The target was the organic hydroperoxide resistance transcriptional regulator from an unclassified Variovorax, possibly just one domain of it.

Target sequence: MSTTFAHRNLPRLLLQAREAVMAHTRPSLREHSLSDQQWRVLRVLGEHGAVETGRVAREAFILGPSLTGVLSRMERDGLIQRSRHPDDQRSTMIEATAQGRKLVKRLSTTIEAHYDWMEQKLGKAKLMQVYALLDELIALEQP

Starting binder, a 65-residue minibinder: MEILFKLEGEDLKMYALKKDGKFYFWVNDGILEGTIELTEEVVKEFEEDPHNAFEESYYKFLLQQ

All structures and binding effects described here were predicted by computer rather than measured.

## Variant 1: H51D

His51, in the binder's second helix, hydrogen-bonded to the target's Ser66 and lay against Ser66, Gly69 and Val70. With H51D, the complex was predicted to form more readily.

Asp51 kept those contacts, added a salt bridge to the target's Arg73 and hydrogen-bonded through its backbone to Gln37. Pairing a compact carboxylate with the arginine probably outweighed a lost contact between the binder's Tyr58 and the target's Leu63. This variant became the parent sequence, the best design so far and the basis for further mutations.

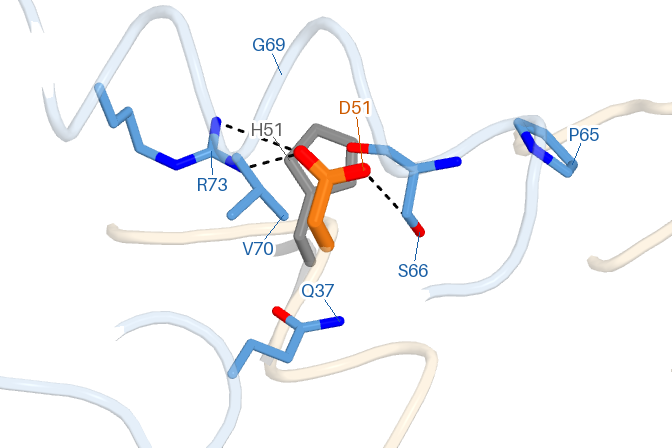
H51D, with the old side chain in gray, the new one in orange, and target residues including Ser66 and Arg73 in blue. Throughout, dashed lines are the polar contacts of just the one model drawn; a bond that most other predictions lack is treated as absent in the text.

## Variant 2: L63I

The binder's Leu63, late in the second helix, touched the target's Leu15 and Gln16 and made a backbone hydrogen bond to Arg12. Judged against the parent sequence, the predicted effect of L63I on binding was an improvement.

Ile63 preserved all of this and also reached the target's Glu19. Isoleucine branches closer to the backbone than leucine, a shape that may have fitted this helical surface better. The mutation was carried forward.

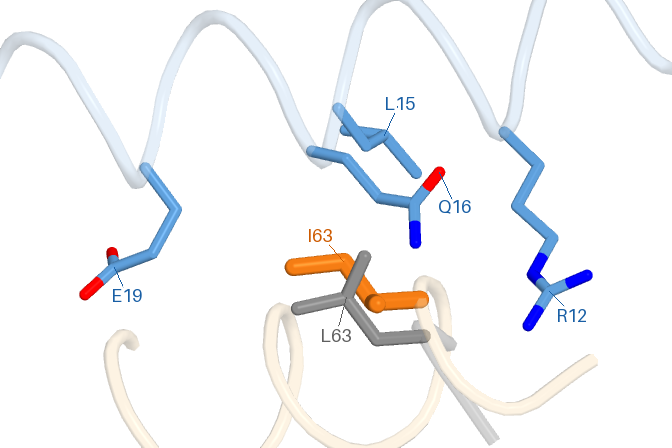
L63I beside the target's Arg12, Leu15, Gln16 and Glu19.

## Variant 3: D51K

D51K reversed the charge of the binder's Asp51, which bonded with the target's Gln37, Ser66 and Arg73. The computed verdict was strongly detrimental.

The variant could not be placed on the target with confidence. A long, positive side chain next to Arg73 likely turned attraction into repulsion, so Asp51 stayed.

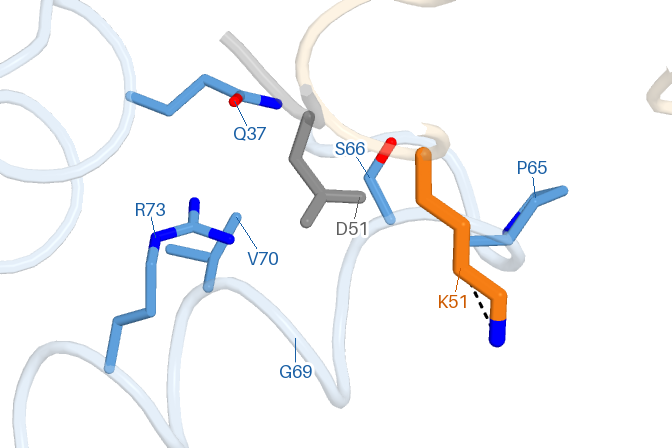
D51K near the target's Gln37, Ser66, Gly69, Val70 and Arg73.

## Variant 4: Y59F

Y59F removed the hydroxyl from Tyr59, a second-helix residue of the binder that rested against the target's Arg18. Predicted affinity was neither appreciably raised nor lowered.

Phe59 rested against Arg18 too, suggesting that the ring supplied the contact and the hydroxyl added little. The parent sequence kept its tyrosine.

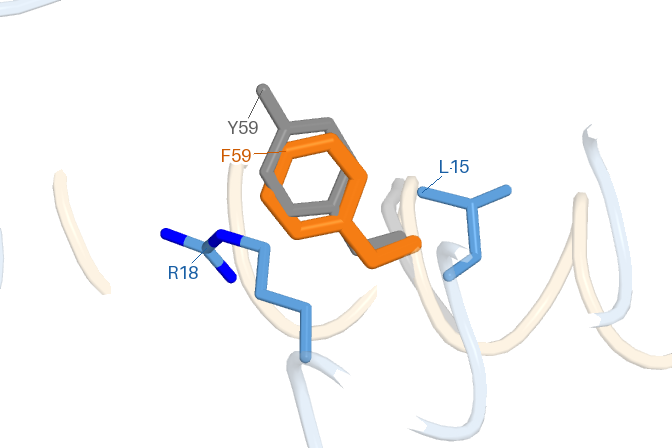
Y59F with the target's Leu15 and Arg18.

## Variant 5: E8K and N52Q

Glu8, in the binder's first strand, only grazed the target's Pro65. Asn52, in the second helix, touched the target's Ser35 and made a backbone hydrogen bond to Gln37. The expected effect of E8K with N52Q on affinity was detrimental.

Lys8 remained peripheral, while Gln52 kept the old contacts and added hydrogen bonds to the target's Asp36 and Gln37. Those gains do not explain the decline, and neither mutation could be blamed individually. Both were dropped.

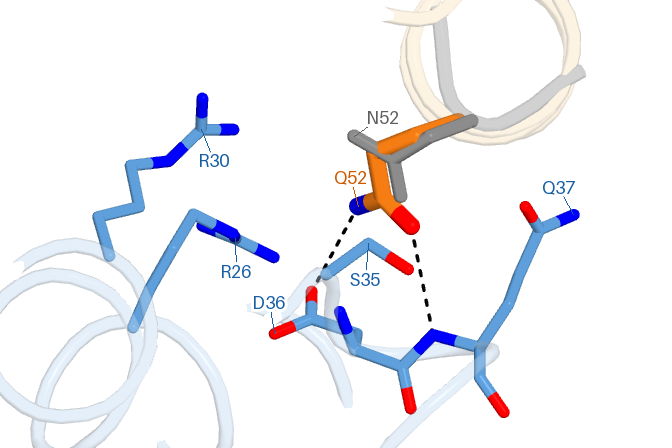
N52Q beside the target's Ser35, Asp36 and Gln37.

## Variant 6: D51E

D51E kept the charge of the binder's Asp51, partner to the target's Gln37, Ser66 and Arg73, but lengthened it by one carbon. The complex was predicted to form far less readily.

Glu51 still touched Ser66, Gly69 and Val70, but the hydrogen bonds and the salt bridge disappeared. Negative charge alone was apparently insufficient, with the longer side chain carrying the carboxylate out of position. The parent sequence was unchanged.

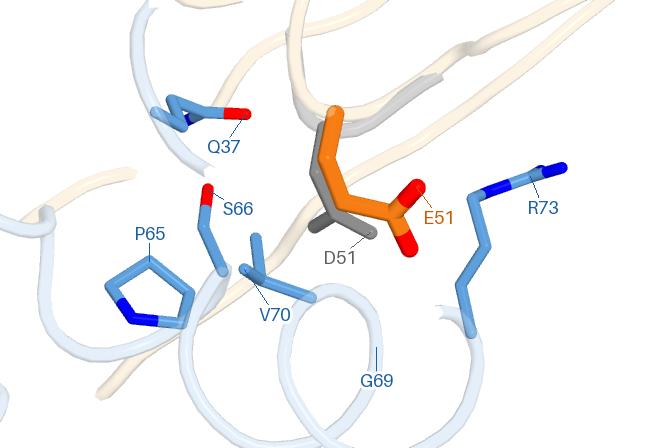
D51E among the target's Gln37, Ser66, Gly69, Val70 and Arg73.

## Variant 7: D49P

Asp49, in the loop before the binder's second helix, leaned on the target's Arg73 and formed a salt bridge with it. The modelled effect of D49P on binding was a large reduction.

Pro49 made no lasting contact. The binder's Asp51 also lost its hydrogen bonds to Gln37 and Ser66 and its contact with Gly69, although the binder's Tyr59 now touched the target's Leu15. Proline removes the charge and restricts the backbone, so it may have unsettled the neighboring helix as well. It was not kept.

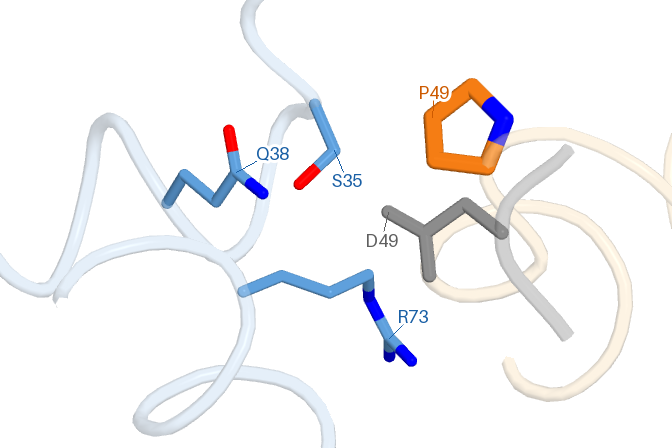
D49P near the target's Ser35, Gln38 and Arg73.

## Variant 8: E55L

Glu55, in the binder's second helix, lay against the target's Gln37, hydrogen-bonded to it and formed a salt bridge with Arg40. The computed verdict on E55L was severely detrimental.

No reliable bound arrangement emerged. Leucine can make neither polar interaction, and it probably left Gln37 and Arg40 facing a greasy surface without a partner. Glu55 was retained.

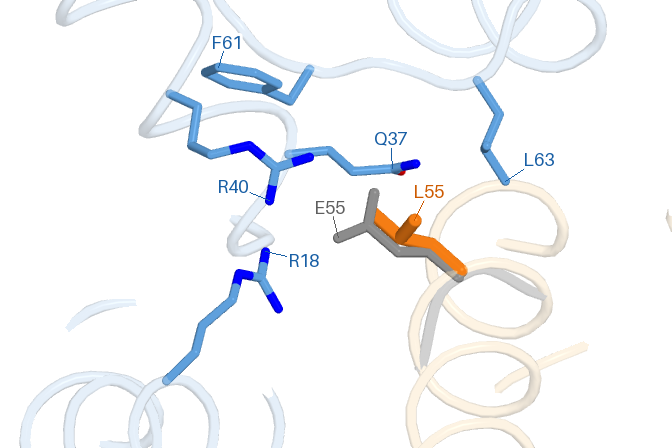
E55L overlaid on the parent's pose, near the target's Arg18, Gln37 and Arg40.

## Variant 9: D51N

D51N replaced the binder's Asp51, bonded to the target's Gln37, Ser66 and Arg73, with a neutral residue of similar shape. Relative to the parent sequence, predicted affinity was lowered.

Asn51 kept the hydrogen bonds but lost touch with Gly69 and Arg73. Elsewhere, the binder's Glu48 gained a backbone hydrogen bond to Arg73 and its Tyr59 met Leu15. The decline was milder than with glutamate, suggesting that a short side chain preserved the fit while charge supplied an extra benefit. Aspartate stayed.

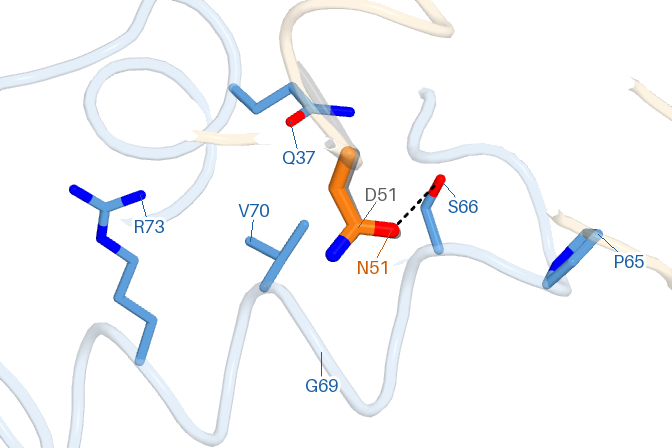
D51N with the target's Gln37, Ser66, Val70 and Arg73.

## Variant 10: E8K and E56D

E8K, at the binder position skimming the target's Pro65, was paired with E56D in the second helix. Glu56 formed salt bridges with the target's Arg26 and Arg30, while sitting near the like-charged Asp36. The expected effect on affinity was detrimental.

Lys8 again hardly touched Pro65. Asp56 lost the salt bridges yet remained close to Asp36, plausibly keeping the repulsion without the attraction. Because E8K was never tested alone, its share was unknown. Neither mutation was adopted.

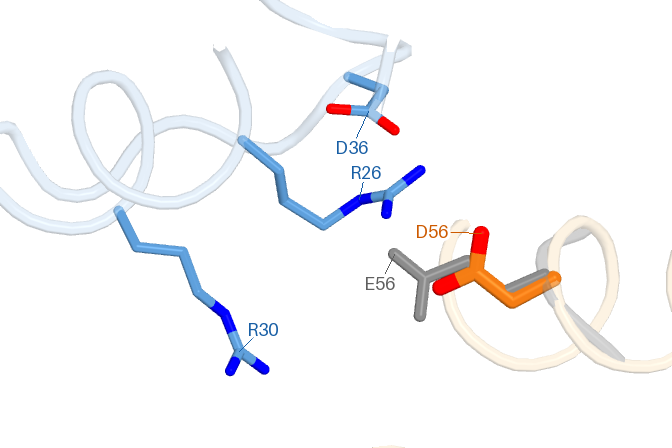
E56D near the target's Arg26, Arg30 and Asp36.

## Variant 11: E45L and D49L

Glu45, in the binder's first helix, formed a salt bridge with the target's Arg30, and the loop residue Asp49 did the same with Arg73. With E45L and D49L, the complex was predicted to form much less readily.

The variant had no convincing docked position. Leucines cannot balance the arginines' charge, which likely mattered, though the cost could not be divided between the sites. Both acids remained in the parent sequence.

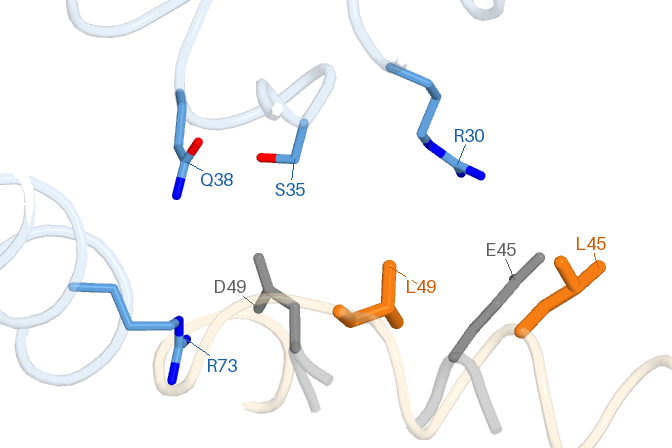
E45L and D49L overlaid on the parent's pose, with the target's Arg30, Ser35, Gln38 and Arg73.

## Variant 12: D51H

D51H put histidine in place of the binder's Asp51, which engaged the target's Gln37, Ser66 and Arg73. Against the parent sequence, the predicted effect on binding was a reduction.

His51 kept the Ser66 hydrogen bond and nearby packing but lost Gln37 and Arg73, and the binder's Glu45 parted from Arg30. Contacts from the binder's Glu48 to Arg73 and Tyr59 to Leu15 apparently did not compensate. Aspartate's advantage thus held with Ile63 present, and it stayed.

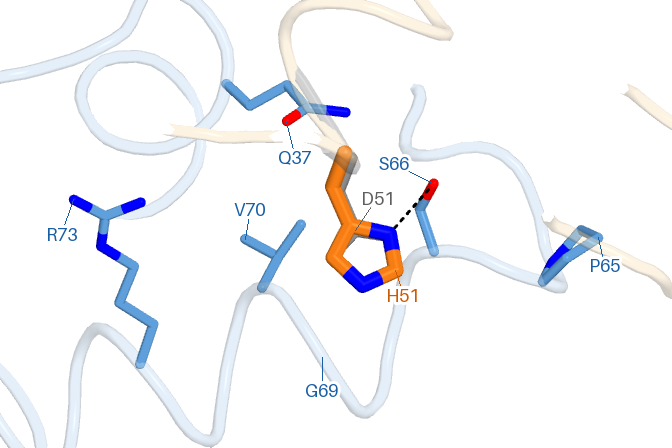
D51H beside the target's Ser66, Gly69, Val70 and Arg73.

## Variant 13: D49N and Y59K

D49N neutralized the binder loop residue paired with the target's Arg73, while Y59K replaced the ring resting on the target's Arg18. The computed verdict was heavily detrimental.

The binder's placement became uncertain. Asparagine cannot form a salt bridge, and lysine would bring positive charge toward Arg18. Either or both could have been responsible, and neither was kept.

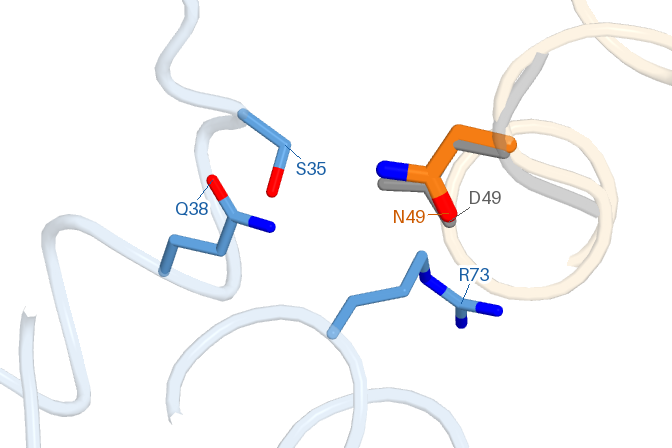
D49N overlaid on the parent's pose, near the target's Ser35, Gln38 and Arg73.

## Variant 14: L12Y and N52R

The binder's Leu12, in a loop, nestled against the target's Leu63 and Pro65, while its Asn52 contacted the target's Ser35 and Gln37. With L12Y and N52R, predicted affinity was sharply lowered.

No dependable model of the complex resulted. Both replacements were bulkier and may have crowded the interface, and the new arginine added positive charge opposite an arginine-rich surface. Their effects could not be separated, and both were discarded.

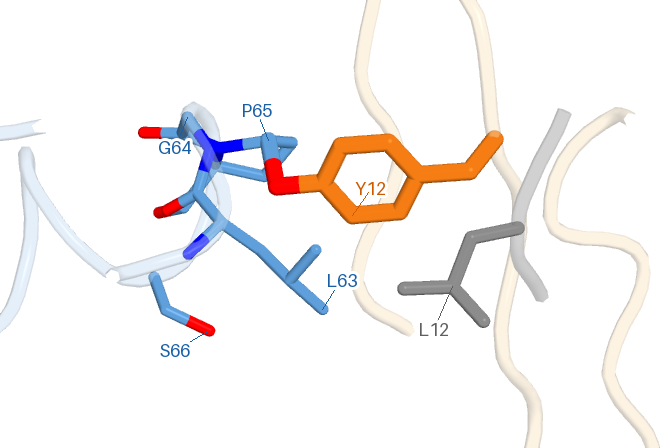
L12Y beside the target's Leu63, Gly64, Pro65 and Ser66.

## Variant 15: E56K and Q65W

E56K reversed the charge of the binder residue that bridged the target's Arg26 and Arg30. Q65W changed the binder's last residue, which only brushed the target's Arg12. The expected effect on affinity was strongly detrimental.

Lys56 found no stable partner, Trp65 remained marginal, and the binder's Glu45 lost its salt bridge to Arg30. Repulsion between lysine and the arginines was a plausible cause, though it was not isolated. The parent sequence stood.

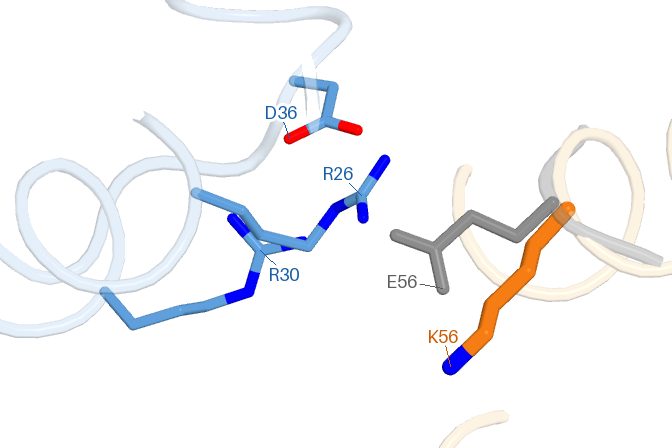
E56K with the target's Arg26, Arg30 and Asp36.

## Variant 16: L7M

Leu7, in the binder's first strand, sat against the target's Pro65 and Ser66. With L7M, the complex was predicted to form less readily.

Met7 touched the same residues, while the binder's Glu45 lost its salt bridge to the target's Arg30. Flexible methionine may have packed less firmly, but the local contacts offered no clear explanation. Leu7 was retained.

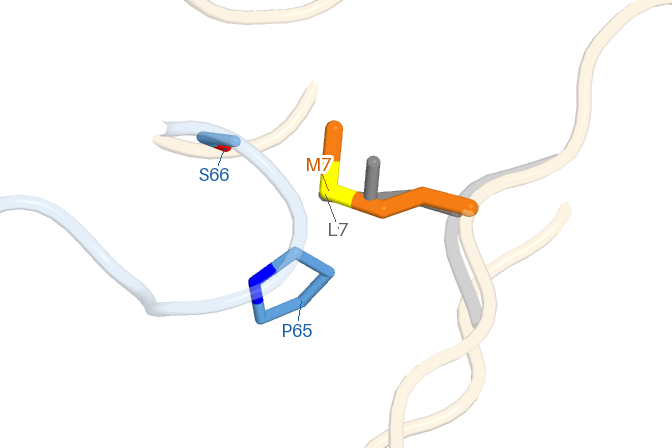
L7M against the target's Pro65 and Ser66.

## Variant 17: D11K and E48W

Neither Asp11, in a binder loop, nor Glu48, in its first helix, made a steady contact with the target in the parent sequence. The predicted effect of D11K with E48W on binding was an improvement.

Lys11 had no lasting contact either, but Trp48 spread across the target's Arg30, Ser33, Leu34 and Ser35. Nearby, the binder's Asp49 gained a hydrogen bond to Ser35, and its Asn52 gained hydrogen bonds to the backbone of Asp36 and Gln37. The broad ring may have covered unused surface and steadied these neighbors, although the mutations were only tested together. Both were carried forward.

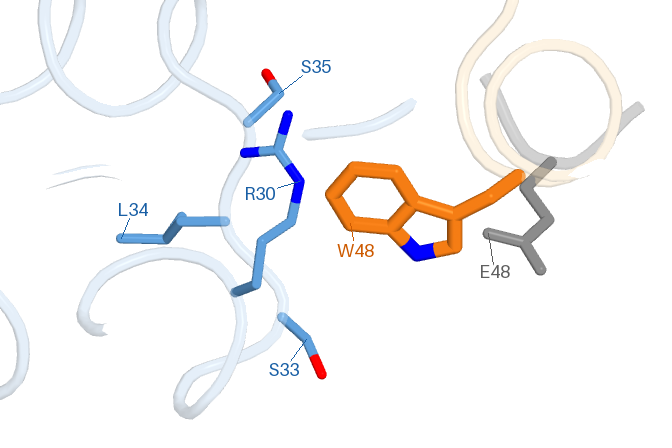
E48W beside the target's Arg30, Ser33, Leu34 and Ser35.

## The final design and the target's preferences

The best design combined D11K, E48W, H51D and L63I. It was predicted to bind far better than the starting binder, with a confidently modelled interface.

Final binder: MEILFKLEGEKLKMYALKKDGKFYFWVNDGILEGTIELTEEVVKEFEWDPDNAFEESYYKFLIQQ

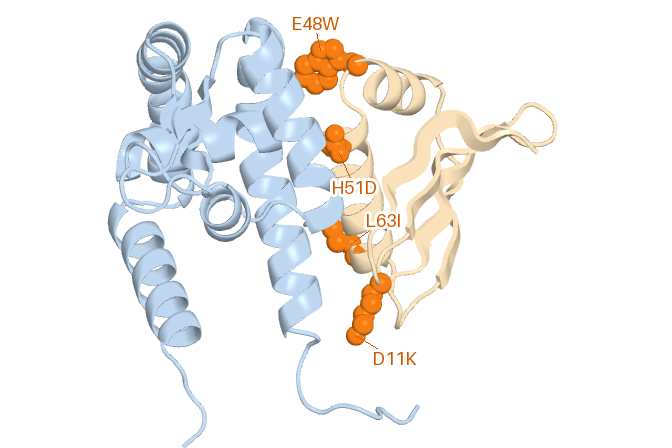
The final complex, with the target in pale blue, the binder in pale orange and side chains that differ from the start as orange spheres.

The predictions favored acidic binder residues facing the target's arginines. Asp49 and Asp51 shared Arg73, Glu55 engaged Arg18, Arg40 and Gln37, Glu56 reached Arg26 and Arg30, and Glu45 also paired with Arg30. Length appeared to matter alongside charge. Position 51 favored aspartate over every alternative tried, while position 56 seemed to need glutamate's reach, on less direct evidence.

Around those charges, the models favored hydrophobic packing. The binder's Leu7 met the target's Pro65 and Ser66, its Leu12 met the target's Leu63, and its Leu62 and Ile63 covered the target's Leu15. Either tyrosine or phenylalanine served at binder position 59, against Arg18. The best design also placed tryptophan at 48 over the target's Ser33 to Ser35 loop, with the small, polar Asn52 bonding to the target backbone nearby.

The predictions argued against lysine or glutamate at binder position 51, proline at 49, leucine at 55 and methionine at 7. More broadly, every variant that neutralized or reversed a salt-bridging acid was predicted to bind less well, making those acids the first thing to preserve.